The target, 1-aminocyclopropane-1-carboxylate oxidase homolog 1 from Rosaceae: MFDEMPERDAFAWTTMSIKLSGHYYPACPEPDLTLGTIKHSDPSLLTLVLQDKSNGLQVLHNDQWVDVPAVDEAFVANIGDFMQLLSNDKFKSVEHRVLATSLGKPRISAATFFLPCAKDIHKPCGPIKELLSDNSPPIYRITSYAEFMSHYTVEGQIGVRALPHFKL

The starting design, a 63-residue minibinder: MSLEEELRSIADLALEVLAEAKREFPDEPLAIVFRVRRSPDGKRVEIKEIIPIIPGRAARRRR

Here is the predicted structure of the unmutated complex.
């Protein structure tokens, strides 16, 4: 089962850092301050978000926003940019956003990011060789998580995704 | 099972579900929504109520 996913084995979960992040949007009397997040992708390997019952999460596909249903106490799992790189596009990261909700209820979410360990952020990485073949050549150049994050941070400031920068 | 161990187990299960959904649907899922339950003996976690987010279903008007 998991043994059939070489990208997982090549990047063992037990050696990855976990970063927790919480967001609290209080019930706000100023509706213009209830704007959600801007459009972004996650730079992680995998992100788990624990939702409350508030709506508003959307994922972008072909310039269309697709609603993610608000199921109370449910997780949403998304693929991060670095997993897309390592998996040679076998898993794809998507841009997403959270719309502001104006109905006077607080919005709470908690995110868990699975990231390379601090000791590994400078190690050379690229598409996992077990996923490559004559019919699936590497799409991305060799890089490190530190280099990827440097571009992710800079490109995010101008609304540009980092991942295309790393294509061969 | 610690919180960290549970989160890693949940991540492994979620990735497995994403991989299986990719094999099952022509459009790969963008994300999945799911709930987690602890097993009756409390020793493992299970994923339940899985909703894959499939991008192309509402946009099929071509012919």

The site had two main parts. The binder's first helix lay across a largely hydrophobic target surface that included W13, I18, L48, I79, M83, F91 and F114, with the target's charged R8 and K92 nearby. The binder's first strand paired with the target strand carrying F75 and A77, while its second strand and the following loop reached the target's P69 and H61. Nothing here was measured: the structures were predicted, and each effect on binding was judged from a model's assessment of the interface.

The first mutant, S2T, left predicted binding essentially unchanged. Neither serine nor threonine made a lasting contact with the target from this loop at the binder's N-terminus, so the extra methyl group had little to act on. The starting design remained the current lead.

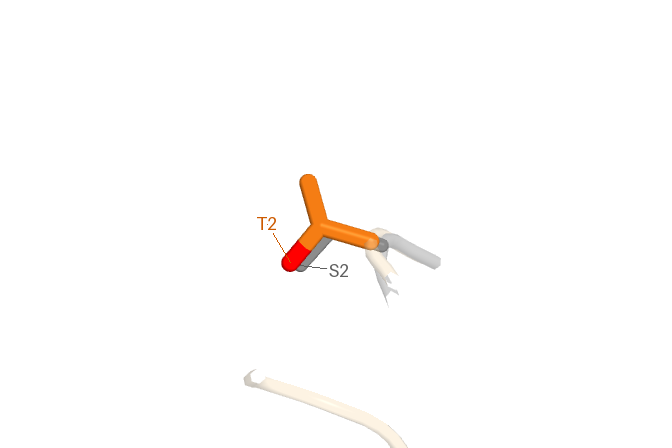
S2T, with the old side chain in gray and the new in orange; target residues, blue in these close-ups, are too distant to appear here. Here and below, any dashes link polar atoms that lie close in one sampled model; only those that persist from model to model count as bonds in the text.

P55A was predicted to impair binding severely. The loop proline had rested against the target's H61, and with alanine the binder could not be placed reliably. Proline restricts the backbone, so a looser loop may have contributed, although one small contact hardly explained so large an effect.

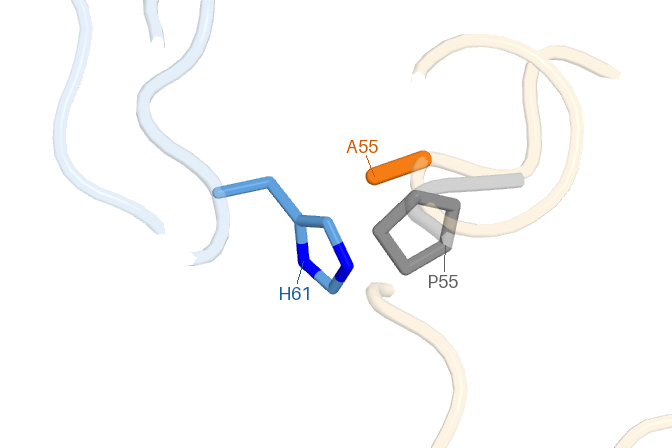
P55A beside the target's H61.

With L7Q and R8V together, the modelled interaction got much weaker, and no dependable binding mode emerged. In the binder's first helix, L7 had grazed the target's L20, L48, T112 and F114. Its neighbour R8 had hydrogen-bonded to the backbone of target W13 and M16 while lying against T14 and I18. Valine cannot make those side-chain bonds, and glutamine brought a polar group to a mostly nonpolar patch. Either could have been responsible.

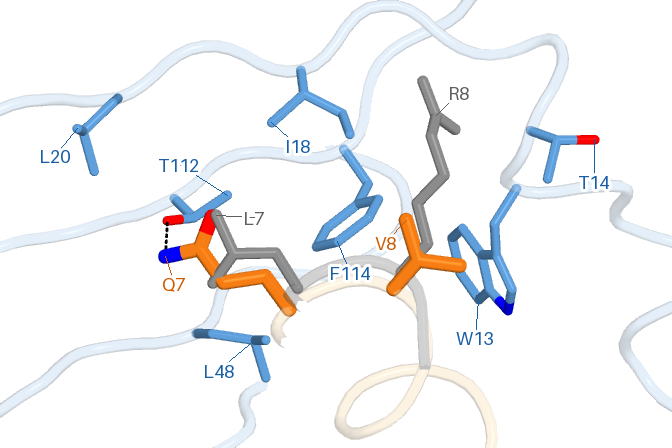
L7Q and R8V near target residues W13, T14, I18, L48 and F114.

The mutant carrying E4N and A11L was predicted to bind far worse. On the same helix, E4 had touched the target's I18 and A11 had sat against its F114; afterwards the binder's position was uncertain. Leucine may have been too large for a space that suited alanine, but its effect could not be separated from that of the shorter residue at position 4.

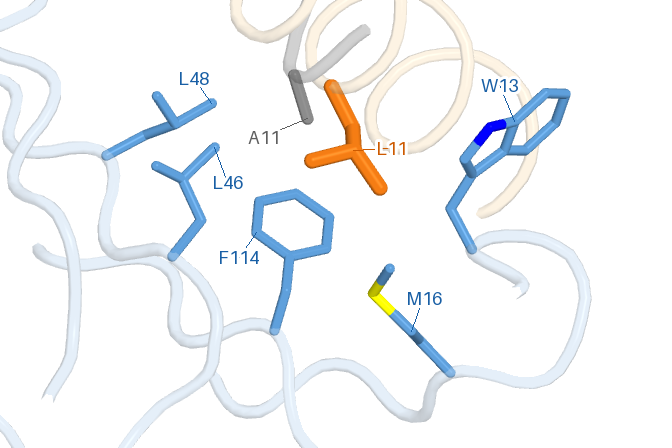
A11L among target residues W13, M16, L46, L48 and F114.

E4L alone sharply weakened the modelled interaction. Leucine still met the target's I18, as glutamate had. Farther away, the binder's L30 lost target V59, H61 and V94, and its P29 picked up V94. A hydrophobic residue might seem a natural partner for isoleucine, and the local contact did not explain this result.

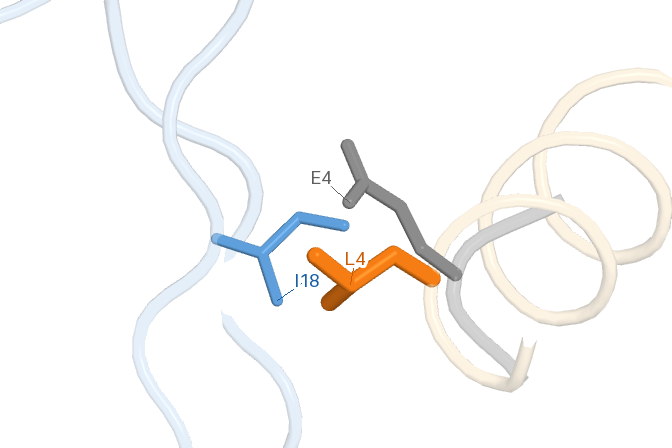
E4L next to the target's I18.

V33I was also predicted to impair binding greatly. In the binder's first strand, valine had fitted against the target's P69 and V71, whereas the isoleucine mutant had no well-defined placement. The two residues differ by a single methylene, which suggested little spare room beside the paired strands.

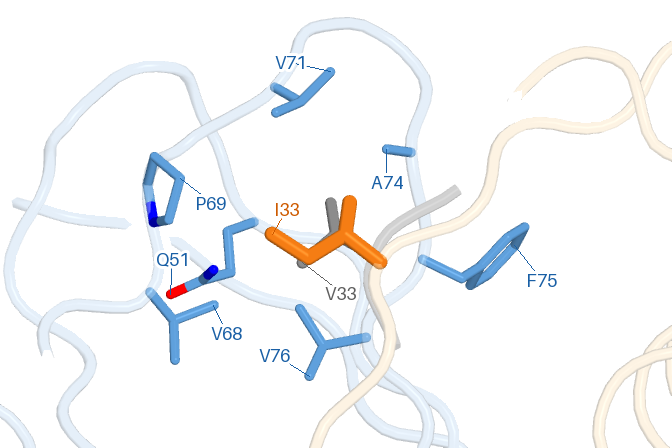
V33I with target residues V68, P69, V71, A74 and V76.

Combining A14G with E28Q made the modelled interaction weaker. Glycine gave up the helix alanine's light contact with target L48 and A77. In the binder's loop, glutamine lost the salt bridge to target K92, though it bonded to that residue's backbone and touched F91. The salt bridge from binder D12 to target R8 disappeared too. Lost charge pairing and glycine's tendency to destabilize helices were both plausible causes.

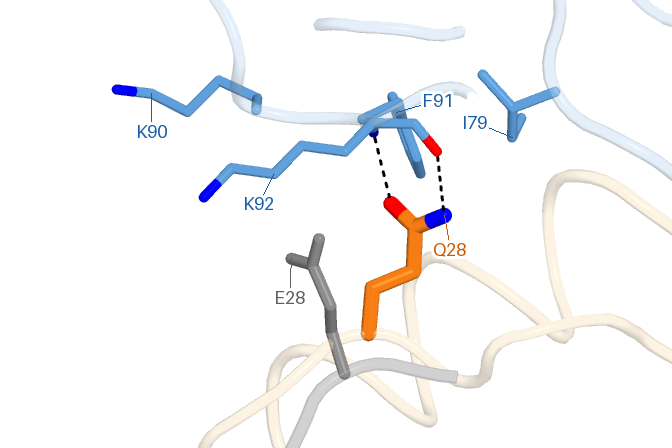
E28Q near the target's I79, K90, F91 and K92.

The pair L15E and E28Y was predicted to bind much worse, with no trustworthy arrangement of the complex. The binder's L15 had nestled among target M5, R8, W13, M83 and F91, and burying a carboxylate in such mostly hydrophobic surroundings is usually costly. That was a likely cause, but tyrosine at position 28 also removed the charge that had paired with target K92.

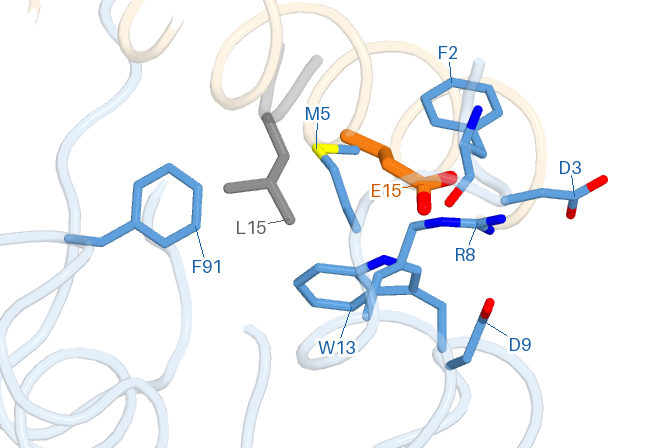
L15E, laid onto the earlier design's pose, among target residues M5, R8, W13 and F91.

Three replacements, E4A, F34M and P55D, together caused a large predicted loss of binding. Alanine only brushed the target's I18, and aspartate only brushed its H61. Methionine preserved the backbone hydrogen bond to target F75 but lost phenylalanine's side-chain contact there. The binder's V36 gained a backbone bond to target E73. Packing had thinned at all three replaced positions, so none could be singled out.

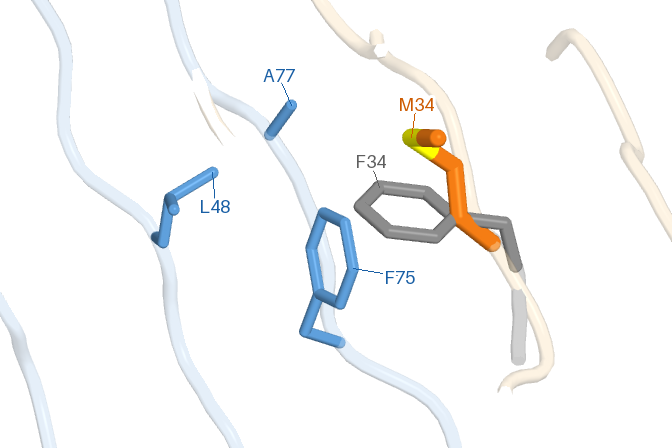
F34M facing the target's L48, F75 and A77.

I10F with L13I likewise made the modelled interaction far weaker. The binder's I10 had reached both L48 and F75 on the target, while phenylalanine kept only F75. Binder I32 slipped off target A77, and the salt bridge from binder D12 to target R8 was lost. The ring may have fitted poorly. Position 13 had no lasting target contact either way, but a β-branched residue there could have disturbed the helix.

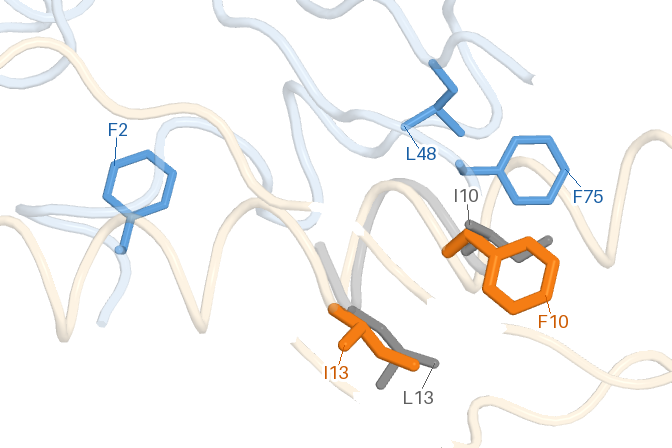
I10F and L13I with target residues F2, L48 and F75.

The mutant with R8D, I32L and F34Y was predicted to bind far worse and could not be positioned with confidence. Aspartate reversed the charge of the binder's R8 and could not donate its hydrogen bonds to the target backbone. I32 and F34 had paired with target A77 and F75 and also leaned on their side chains, so a different branching pattern or an added hydroxyl may have upset that fit as well.

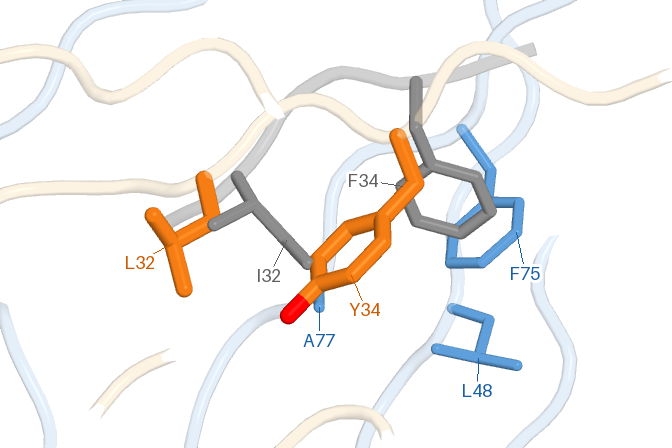
I32L and F34Y opposite the target's L48, F75 and A77.

L18Y together with P55A was predicted to improve binding. Leucine in the binder's helix had touched only target I79. Tyrosine kept that contact, extended to F91 and hydrogen-bonded to the backbone of K92, a good use of a ring tipped with a hydroxyl. A55 now sat against target H61, and binder L7 and A11 gained target F75 and W13, respectively. Since P55A alone had fared badly, the tyrosine most likely drove the gain. This mutant became the current lead, carrying both replacements forward.

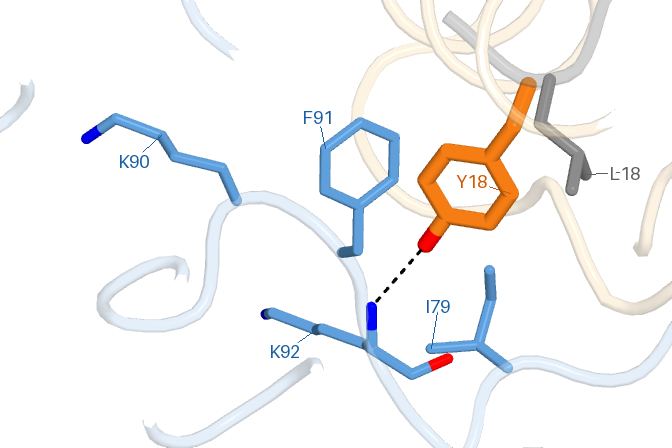
L18Y with target residues I79, K90, F91 and K92.

I53T made no clear difference to the modelled interaction. The smaller, more polar threonine on the binder's second strand let go of target P69, and the binder shifted, with I32 regaining side-chain contact with target A77 and L30 leaving target V59. The P69 contact seemed dispensable, or was offset by the rearrangement. The current lead kept I53.

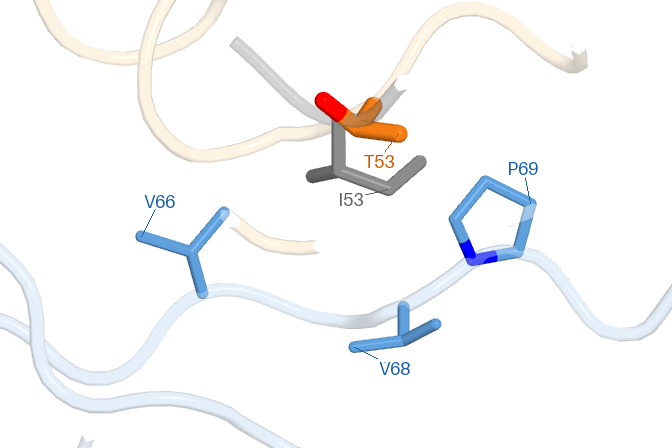
I53T near the target's V66, V68 and P69.

Pairing F34H with R62E was predicted to impair binding heavily, leaving the complex poorly defined. The binder's F34 had supplied a backbone bond to target F75, and its R62, in the tail, had only skimmed target Q64. Histidine may have been too polar for the hydrophobic surface by F75, though the charge reversal in the tail could also have mattered.

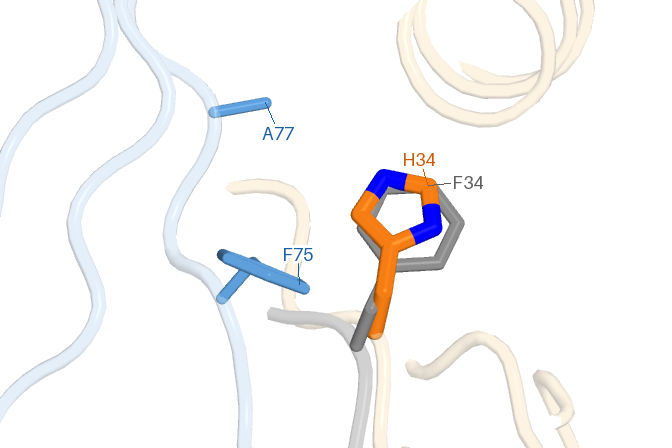
F34H beside the target's F75 and A77.

With V36K, the modelled interaction got weaker. Valine in the binder's first strand had touched target F75 and made a backbone bond to E73. Lysine lay against both but lost that bond and formed no salt bridge with the glutamate, while binder L7 moved off F75. A long, charged side chain perhaps suited this spot less than a compact nonpolar one.

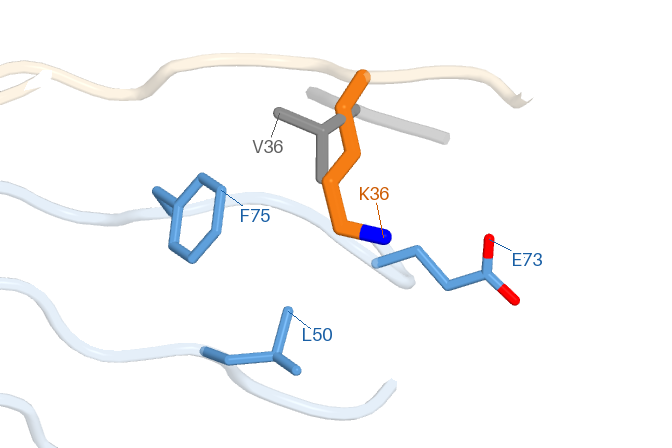
V36K with the target's L50, E73 and F75.

K22N was predicted to bind better. Lysine in the binder's first helix had bonded to the backbone of target D89 and K90. Asparagine kept only the K90 bond, and binder A19 regained contact with target F91. The shorter, neutral residue may have let the helix settle more comfortably near the target's lysines K90 and K92. N22 joined the current lead.

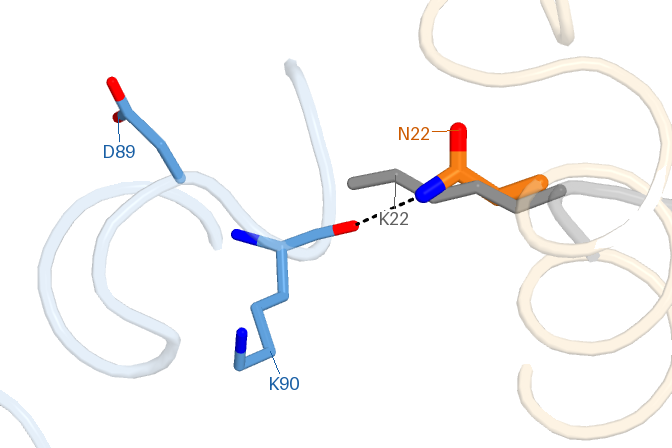
K22N next to the target's D89 and K90.

V33F made the modelled interaction much weaker. In the current lead, valine had only light contact with target V68, A74, F75 and V76. Phenylalanine pressed on V68, V71 and V76, while binder I53 lost target P69. As with isoleucine, added bulk seemed hard to accommodate here, even though it brought closer contacts.

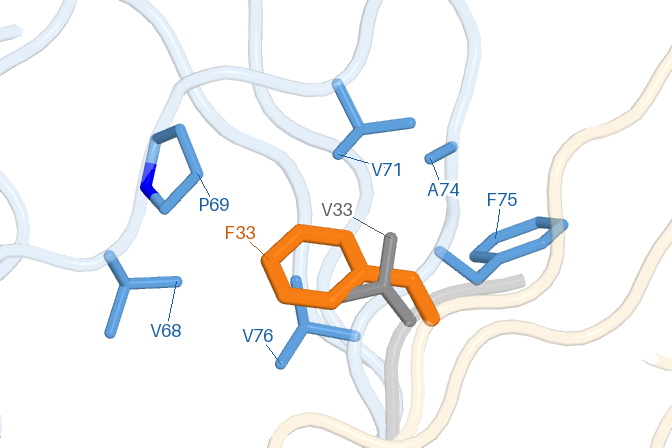
V33F among target residues V68, P69, V71 and V76.

The combination of L3R, F34L and V36P was predicted to improve binding. Position 3 on the binder's helix stayed clear of the target. L34 kept the backbone bond to target F75, and P36 still lay against that ring. Proline has no backbone NH, and the bond to target E73 was lost, so that bond was evidently not essential. Binder R35 traded target V71 for E73 and A74, and binder E16 gained a salt bridge to target R8. No replacement could be credited individually, and all three entered the current lead.

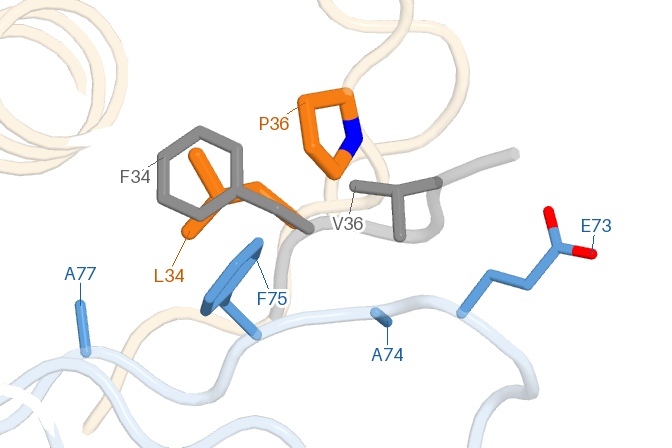
F34L and V36P alongside the target's E73, A74, F75 and A77.

That mutant was the best design overall. It carried L3R, L18Y, K22N, F34L, V36P and P55A, had a confidently modelled interface, and was predicted to bind far better than the starting design.

Its sequence: MSREEELRSIADLALEVYAEANREFPDEPLAIVLRPRRSPDGKRVEIKEIIPIIAGRAARRRR

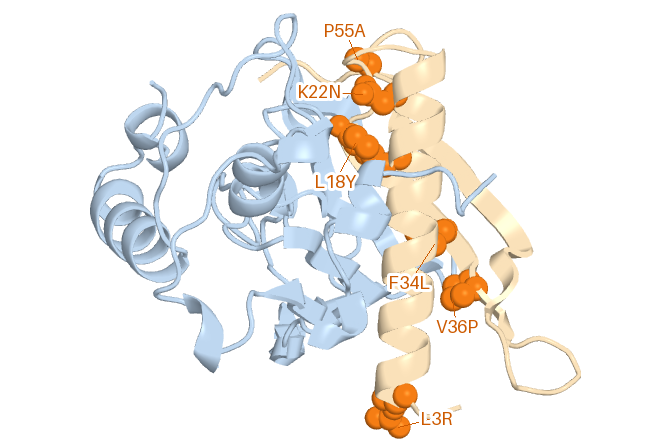
The final complex, with the target in pale blue, the binder in pale orange and the side chains that differ from the start as orange spheres.

Against this target, the predictions favored a binder whose helix covered the hydrophobic surface while its strand paired with target F75 and A77. On the helix, the best design retained R8 for bonds to the target backbone, I10 against target L48 and F75, a small A11 against F114, and L15 against W13, M83 and F91. These were only ever replaced in combinations, so their individual importance remained an inference. The clearest preferences were for tyrosine at binder position 18, reaching target F91 and the K92 backbone, and asparagine at 22, bonding to the K90 backbone. The binder's acidic D12 and E16 lay beside target R8.

On the binder's strand, the predictions favored backbone pairing through positions 32 and 34, valine at 33, and nonpolar residues at 34 and 36, where leucine and proline served in the best design. Threonine was tolerated at binder positions 2 and 53. The changes to avoid, as modelled, were extra bulk at 33, lysine at 36, leucine in place of E4, and alanine at 55 without the accompanying Y18. The combined mutants also argued, less firmly, against removing the arginine at 8, enlarging 10 or 11, or placing a charge at 15.